# Substitutions in a minibinder against an Arthrobacter NTF2 family protein

The target, a nuclear transport factor 2 family protein from Arthrobacter, or possibly one domain of it: MGVHGQIRASELELLASSTRRNGARLRRLLHPEFLEIGRSGRRWTREEMIASLGDEEQRPAPETDEWEFSDLAPHLVLVTYRIQTGTTEDPRHRQSRHTSVWDTSSGQPRLRFHQGTPVLGSSE

The starting binder, 92 residues long: SPALEEVAARIAALMAELMVLDPKIITIEDKLKAGGVGGEEAARLRARAEELKAKRRKVNKKLAKALRRQRRLKNGGNDPDADRPDDPSDVL

Predicted starting complex, target first:
Amino acid sequence: MGVHGQIRASELELLASSTRRNGARLRRLLHPEFLEIGRSGRRWTREEMIASLGDEEQRPAPETDEWEFSDLAPHLVLVTYRIQTGTTEDPRHRQSRHTSVWDTSSGQPRLRFHQGTPVLGSSE
Amino acid sequence: SPALEEVAARIAALMAELMVLDPKIITIEDKLKAGGVGGEEAARLRARAEELKAKRRKVNKKLAKALRRQRRLKNGGNDPDADRPDDPSDVL
């Protein structure tokens, strides 16, 4: 599996409910200096995210598509993709576009930055 | 500053608690996944894992509060995220 394939698998693991609720697994996948800008615009550190996710109810894995990878530097990979939850017939259907920067300098991929941007008014 | 030193020490202590709790939980979960334990032993292990997970949840909540306080102290008492939801659906 190439570096991009390994990164995609790691990103998908981060989206899994069992991983989201597991702080030890999150610490292995998230860089110590990890930063997320949440859908609300709130800034999250790694430990803040772990503390918030620990009580989350189990959820199904979201659907993903539109994966793209760009090698920004020898150890930095930019990833973009789309998440959808629910179906287009569901009034609670949601989608968002995501940006991740993965750092591979430590010998394993670690997510350095993530931001999900809601797609507002997508039914229009 | 004394306040920054105090909150940094608290963060370190809370992280040390997590370093004790996390391996214990992982060990129990690995035992249960391996499938070599019987009904009563499996029930005891599940109950112990839930007890440890409850402790971990409390530590993580305290850590989140301490980290927000540290951010405010570093920013002159201002935390621009104070009114934002602490909602798991906000991330990833």
């Amino acid at each position: 599996m190439g570096v991009h394939g390994q990164i995609r698998a790691s990103e998908l693991e981060l989206l899994a409910s069992s991983t989201r609720r597991n702080g030890a697994r999150l610490r292995r996948l998230l860089h110590p200096e990890f930063l997320e800008i949440g859908r609300s615009g709130r800034r999250w550190t790694r430990e803040e995210m772990i503390a918030s996710l620990g009580d989350e109810e189990q959820r199904p894995a979201p659907e993903t598509d539109e994966w793209e990878f760009s090698d920004l530097a020898p150890h930095l990979v930019l990833v973009t993709y789309r998440i959808q939850t629910g179906t287009t017939e569901d009034p609670r259907h949601r989608q968002s576009r995501h940006t991740s920067v993965w750092d591979t300098s430590s010998g394993q991929p670690r997510l350095r930055f993530h931001q999900g941007t809601p797609v507002l008014g997508s039914s229009e | 500053s004394p306040a920054l030193e105090e909150v940094a020490a608290r963060i370190a202590a809370l992280m040390a608690e997590l370093m004790v709790l996390d391996p214990k939980i992982i060990t129990i979960e690995d035992k249960l996944k391996a499938g070599g334990v019987g009904g009563e032993e499996a029930a005891r292990l599940r109950a112990r894992a839930e007890e440890l997970k409850a402790k971990r949840r409390k530590v993580n909540k305290k850590l989140a509060k301490a980290l927000r306080r540290q951010r405010r102290l570093k920013n002159g008492g201002n935390d621009p995220d104070a009114d934002r939801p602490d909602d798991p659906s906000d991330v990833l």

The site has two parts. The binder's two helices lie against a charged surface, with target Ala24 and Arg27 facing helix 1, and target Glu47, Glu48, Ala51 and Asp55 facing helix 2. The binder's C-terminal loop, or tail, runs past target Arg42 to the Gly38–Ser40 turn and a hydrophobic patch formed by Trp44, Met49 and Leu53.

All structures and outcomes here are computed predictions about the interface, not measurements. Each mutant is made from, and compared with, the best design so far, which I call the parent. Substitutions always refer to the binder.

## 1. Asp90Tyr/Val91Arg

Set against the parent, Asp90Tyr/Val91Arg is predicted to bind less well. In the parent, binder Asp90 hydrogen-bonds to target Arg39, Ser40 and Trp44, while binder Val91 rests on the hydrophobic patch. The mutant cannot be placed reliably, so its contacts are unknown. A bulky ring in a polar turn and a charge on a greasy surface could each be responsible.

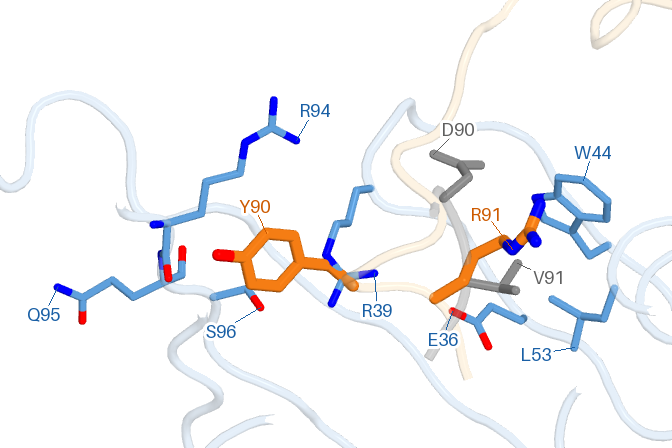
Asp90Tyr/Val91Arg laid onto the parent's pose, with old side chains in gray, new ones in orange, and target residues including Glu36, Arg39, Trp44 and Leu53 in blue. Throughout, dashed lines are the polar contacts of just the one model drawn; only those that persist from model to model count as bonds in the text.

## 2. Arg84Gln/Pro88Thr

Per the model, Arg84Gln/Pro88Thr probably impairs recognition of the target. In the tail, Gln84 still lies against target Arg42 but lacks the arginine's hydrogen bond to the target Ser40 backbone, and binder Arg71 loses its bond to target Arg43. Binder Thr88 adds contacts with target Ser52 and Leu53 and a hydrogen bond to Glu56. These apparently do not repay the lost bonds, or perhaps the lost rigidity of proline.

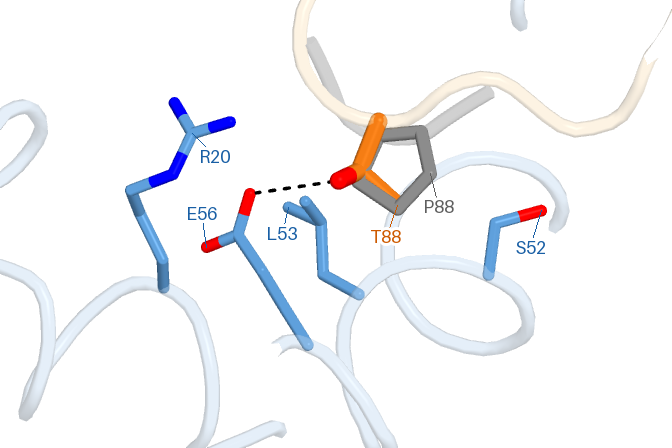
Pro88Thr with target Arg20, Ser52, Leu53 and Glu56.

## 3. Arg71Gln

Predicted binding strength for Arg71Gln seems lower than for the parent. From helix 2, Arg71 forms a salt bridge with target Glu48 and a hydrogen bond to the target Arg43 backbone. The shorter, neutral glutamine makes no lasting contact, and binder Leu67 also comes off Glu48. In this parent, the arginine's bonds seem to outweigh any repulsion from nearby target Arg42 and Arg43.

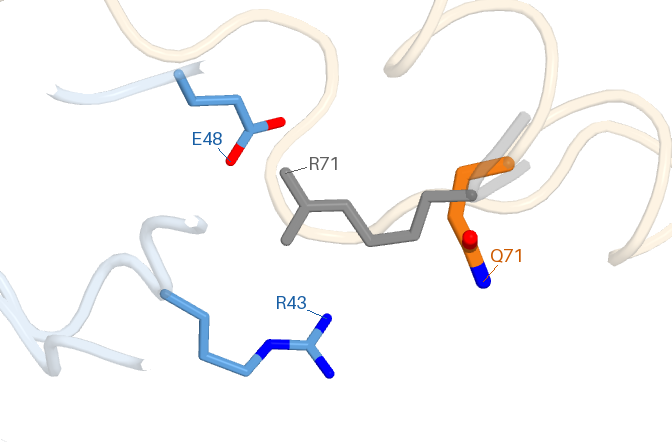
Arg71Gln with target Arg43 and Glu48.

## 4. Asn60Met/Val91Trp

If the binder carries Asn60Met/Val91Trp, it is expected to bind less strongly. In the parent, Asn60 on helix 2 touches target Ala51, and Val91 in the tail fits among target Glu36, Trp44, Met49 and Leu53. No dependable arrangement emerges for the mutant. I suspect tryptophan is too large for the valine's place, but cannot separate its effect from the methionine's.

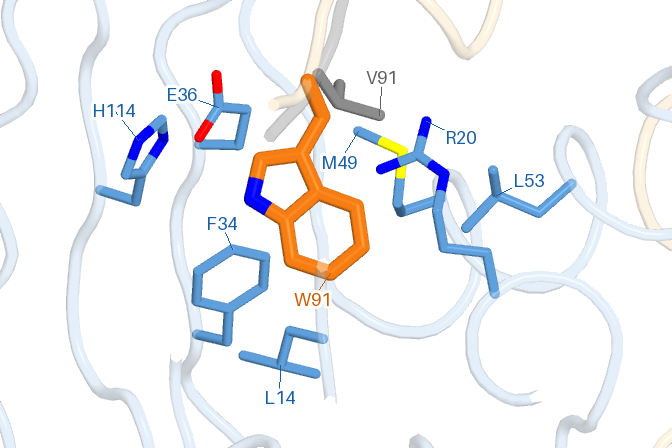
Val91Trp among target residues including Leu14, Phe34, Met49 and Leu53.

## 5. Pro88Gln/Leu92Thr

In modelled binding, Pro88Gln/Leu92Thr is severely impaired. The parent's Pro88 lies against target Glu56, and its last residue, Leu92, against target Met49 and His114. Where the mutant sits is uncertain. Glutamine may loosen the tail, and threonine offers less hydrophobic surface than leucine, so either could contribute.

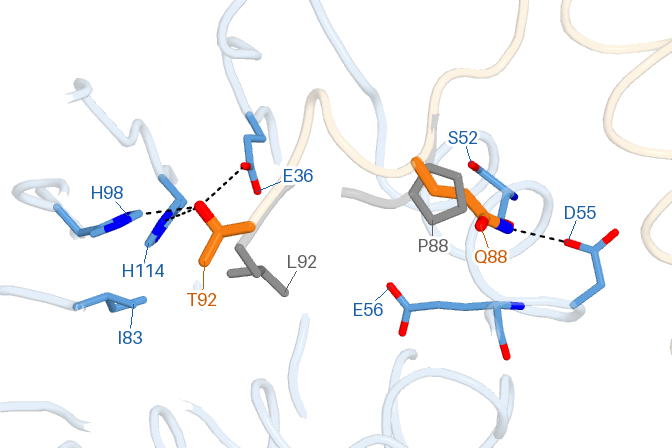
Pro88Gln/Leu92Thr with target residues including Glu36, Glu56, His98 and His114.

## 6. Asp90Ala

As I read the prediction, Asp90Ala is a large loss for binding. Alanine removes a carboxylate from the tail residue that hydrogen-bonds to the backbone of target Arg39 and Ser40 and to the side chains of Ser40 and Trp44. This change alone leaves the binder without a well-defined position, which suggests that the aspartate anchors the tail.

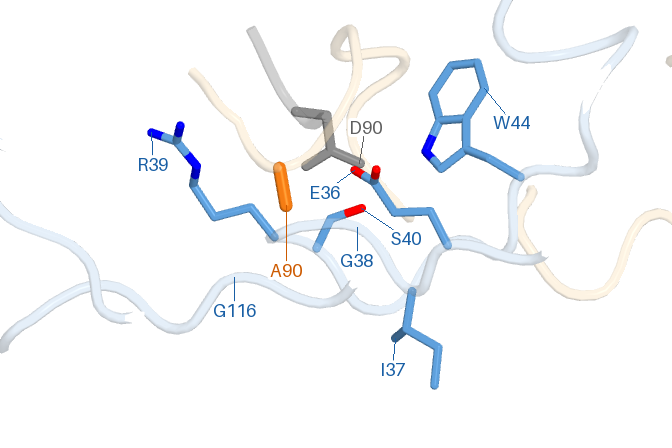
Asp90Ala with target residues including Gly38, Arg39, Ser40 and Trp44.

## 7. Pro23Asp/Asn60Ser

Compared with the parent, Pro23Asp/Asn60Ser shows superior predicted binding, and both substitutions are carried forward. Binder position 23 has no persistent contact before or after, and binder Ser60 only grazes target Ala51 and Asp55. On helix 1, Met19 settles against target Arg27, while Asp22 loses its salt bridge to that residue. The contacts do not really explain the gain, though removing a proline may let helix 1 form more regularly.

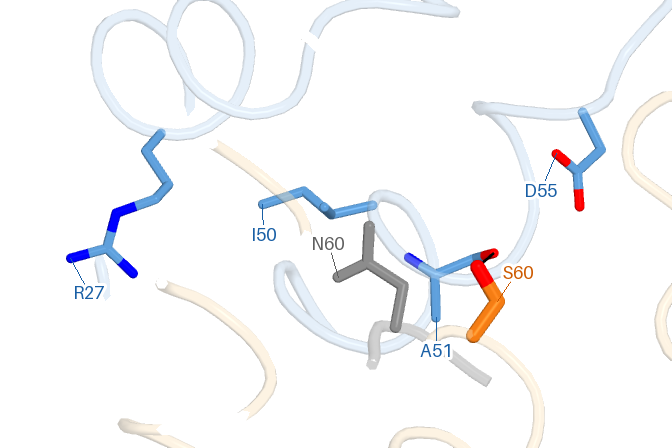
Asn60Ser with target Arg27, Ile50, Ala51 and Asp55.

## 8. Met19Glu

According to the model, Met19Glu probably enhances recognition greatly, and this mutant becomes the parent. The methionine touches target Gly23, Ala24 and Arg27, whereas the glutamate keeps only Arg27, without a salt bridge. Further along helix 1, Asp22 now meets target Gly23, Ile26 meets target Arg25, and Asp30 forms a salt bridge with that same arginine. My inference is that added negative charge suits this arginine-rich face and helps the helix settle along it.

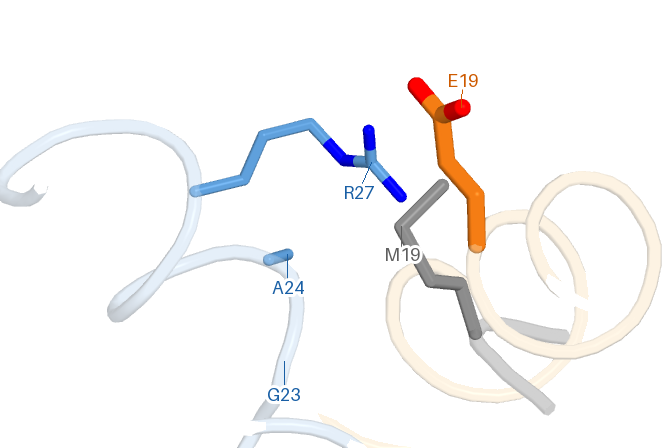
Met19Glu with target Gly23, Ala24 and Arg27.

## 9. Asp86Ser/Val91Leu

Computed binding strength for Asp86Ser/Val91Leu looks far lower than for the parent. Serine gives up the salt bridge from binder Asp86 to target Arg42, while binder Leu91 covers the same patch as valine, its backbone hydrogen bond moving from target Arg20 to Arg39. Helix 1 also loses contacts with target Gly23, Arg25 and Arg27. The missing salt bridge is a plausible cause, though it is not tested alone.

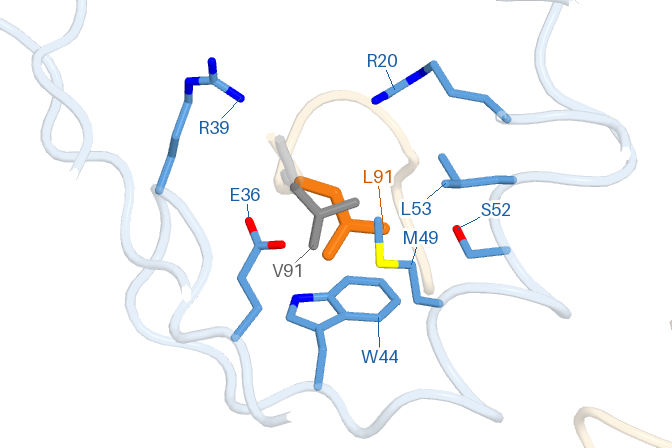
Val91Leu with target residues including Arg20, Arg39, Trp44, Met49 and Leu53.

## 10. Asp87Asn

With Asp87Asn, the binder is expected to hold the target much less strongly. Either side chain at this tail position only brushes target Trp44, and asparagine also skims Ser52, so local contacts do not explain the drop. The losses are on helix 1, where Asp22 leaves target Gly23 and both Ile26 and Asp30 leave target Arg25. Removing the charge may alter how this particular parent sits.

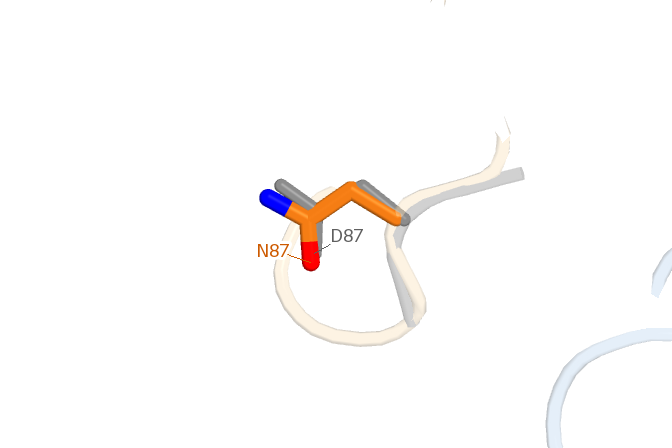
Asp87Asn, with no target residue near enough to be drawn.

## 11. Glu29Asp/Arg56Asn

In predicted binding, Glu29Asp/Arg56Asn is improved, and it becomes the parent. Binder Asp29 hydrogen-bonds to target Asn22, where the longer glutamate had no regular partner. Binder Asn56 gives up the arginine's bond to the target Ile50 backbone and lies lightly by target Gly23, Ala24 and Arg27.

Helix 1 also changes its contacts: Leu18 replaces Glu19 against target Arg27, Asp23 pairs with target Arg28, and Ile25 reaches target Ala24. The shorter side chains may allow a better seating of the helices, but neither can be credited alone.

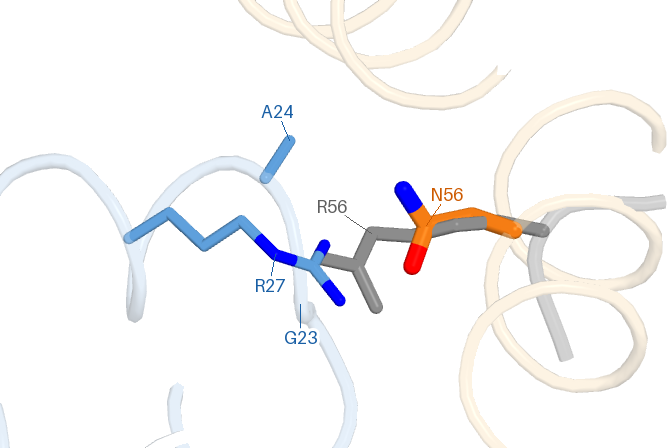
Arg56Asn with target Gly23, Ala24 and Arg27, the earlier binder laid onto the mutant's pose.

## 12. Ile26Phe/Asp87Asn

To my eye, Ile26Phe/Asp87Asn is a non-event for predicted binding, and the parent stays. Binder Phe26 keeps the isoleucine's contacts with target Ala24 and Arg28 but not Arg25. Helix 1 loses salt bridges to target Arg27 and Arg28, perhaps offset by new helix 2 contacts with target Arg21 and Gly23. Binder Asn87 remains peripheral, and its earlier penalty does not recur, so that penalty seems to depend on the surrounding sequence.

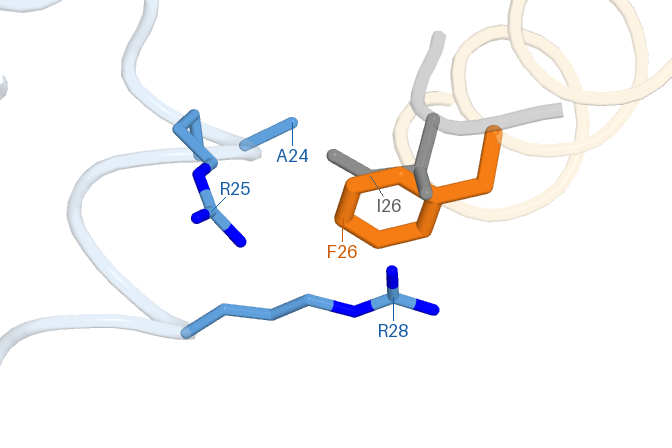
Ile26Phe with target Ala24, Arg25 and Arg28.

## 13. Ile26Trp/Arg71Tyr

Set beside the parent, Ile26Trp/Arg71Tyr is practically indistinguishable in computed binding and is not kept. Binder Trp26 lies on target Ala24 and Arg28 and hydrogen-bonds to the Ala24 backbone, while binder Tyr71 loses the salt bridge to target Glu48. Since Arg71Gln was costly, either the tryptophan compensates or this parent relies less on the arginine.

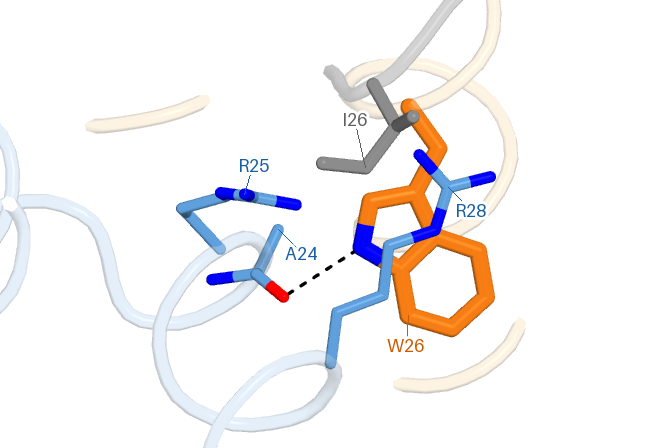
Ile26Trp with target Ala24, Arg25 and Arg28.

## 14. Lys61His

Per the model, Lys61His probably leaves recognition intact, and the parent is retained. On helix 2, the lysine's salt bridge to target Asp55 becomes a hydrogen bond from histidine, which also rests on target Ala51 and bonds to its backbone. This looks like an even exchange between two ways of engaging the same acid.

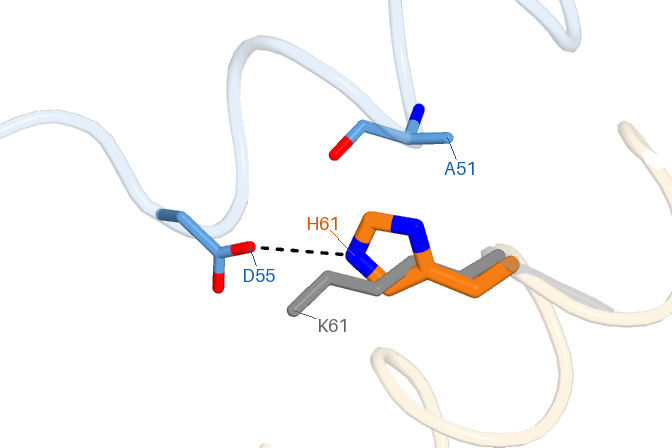
Lys61His with target Ala51 and Asp55.

## 15. Asp87Asn/Val91Leu

Modelled binding strength for Asp87Asn/Val91Leu seems level with the parent's, so neither substitution is adopted. Binder Asn87 hardly meets the target, and binder Leu91 again keeps the hydrophobic contacts while switching its backbone bond from target Arg20 to Arg39. Leucine can apparently fit here. That adds suspicion to Asp86Ser in mutant 9, although the parents differ.

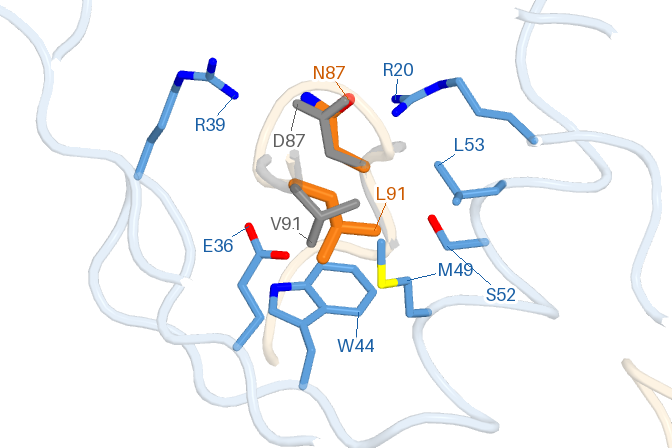
Asp87Asn/Val91Leu with target residues including Arg20, Arg39, Trp44, Met49 and Leu53.

## 16. Ala64Lys/Asp81Asn

Given Ala64Lys/Asp81Asn, the binder is predicted to bind about as strongly, and the parent stands. On helix 2, Lys64 lies along target Glu48 and Ala51, which alanine scarcely reaches, but forms no salt bridge. In the tail, Asn81 turns a glancing contact into hydrogen bonds with target Glu48 and the Arg43 backbone. Binder Arg57 and Pro88 lose contacts with target Arg21 and Leu53, respectively, which may cancel the gains.

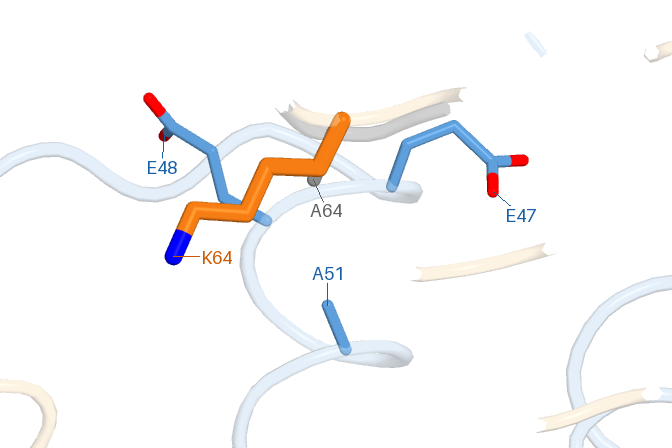
Ala64Lys with target Glu47, Glu48 and Ala51.

## 17. Asp22Trp/Asp90Glu

For predicted binding, Asp22Trp/Asp90Glu is heavily impaired. Binder Trp22 touches target Gly23, Ala24 and Ile50 but forfeits the salt bridge to Arg27, and binder Asp23 loses its bridge to target Arg28. Binder Glu90 keeps most of the aspartate's network, though not the hydrogen bond to target Trp44. The longer acid may fit the turn poorly, the bulky ring may displace helix 1, or both.

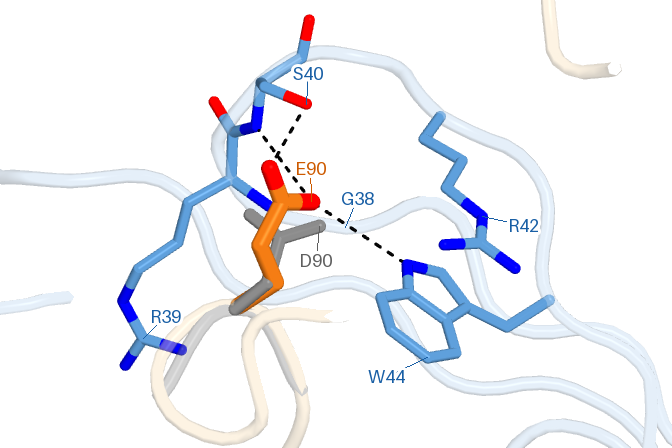
Asp90Glu with target Gly38, Arg39, Ser40, Arg42 and Trp44.

## 18. Ala82Val

The way I see it, Ala82Val makes no real difference to computed binding, and it is not carried forward. Neither side chain at this tail position stays in contact with the target, so the added hydrophobic bulk presumably has nothing to act on.

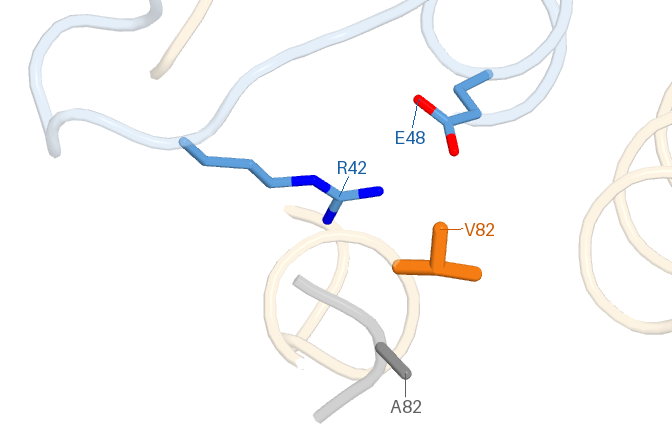
Ala82Val with target Arg42 and Glu48.

## The final design and what the target wants

The best design is mutant 11, which carries Met19Glu/Pro23Asp/Glu29Asp/Arg56Asn/Asn60Ser. It has a well-defined modelled interface and is predicted to bind far better than the starting binder.

Its sequence: SPALEEVAARIAALMAELEVLDDKIITIDDKLKAGGVGGEEAARLRARAEELKAKNRKVSKKLAKALRRQRRLKNGGNDPDADRPDDPSDVL

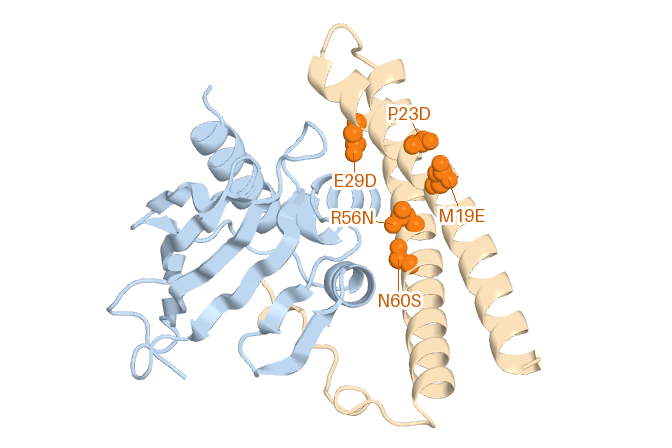
The final complex, with the target in pale blue, the binder in pale orange, and side chains that differ from the start as orange spheres.

The predictions favor keeping the binder's tail, above all Asp90, a short acid that bonds to the target's Arg39–Ser40 backbone and Trp44. Every mutant replacing it fares worse, though only alanine is tested alone. Beside it, they favor aliphatic side chains against target Met49 and its neighbors: valine at binder position 91, with leucine tolerated in one setting, and leucine at 92. Binder Arg84 and Asp86 engage target Arg42, and binder Pro88 rests on target Leu53 and Glu56. Pairs that replace any of these three, or put arginine or tryptophan at 91, lose ground.

On helix 1, the predictions favor acids facing the target's basic surface, with binder Asp22, Asp23 and Asp29 meeting target Arg27, Arg28 and Asn22. Binder Leu18, Ile25 and Ile26 supply hydrophobic contact, and position 26 appears to accept aromatic rings. Met19Glu brings a large predicted gain, even though its direct contact does not survive in the final design.

On helix 2, they favor small polar residues at 56 and 60, each adopted as half of a pair, and retain Leu63 and Leu67 against target Glu47. Lysine or histidine at binder position 61 suits target Asp55, and arginine at 71 is the safer partner for target Glu48. Added bulk brings no net predicted gain in these mutants. Removing an acid from the tail calls for caution, since even one that hardly touches the target can matter greatly in some parents.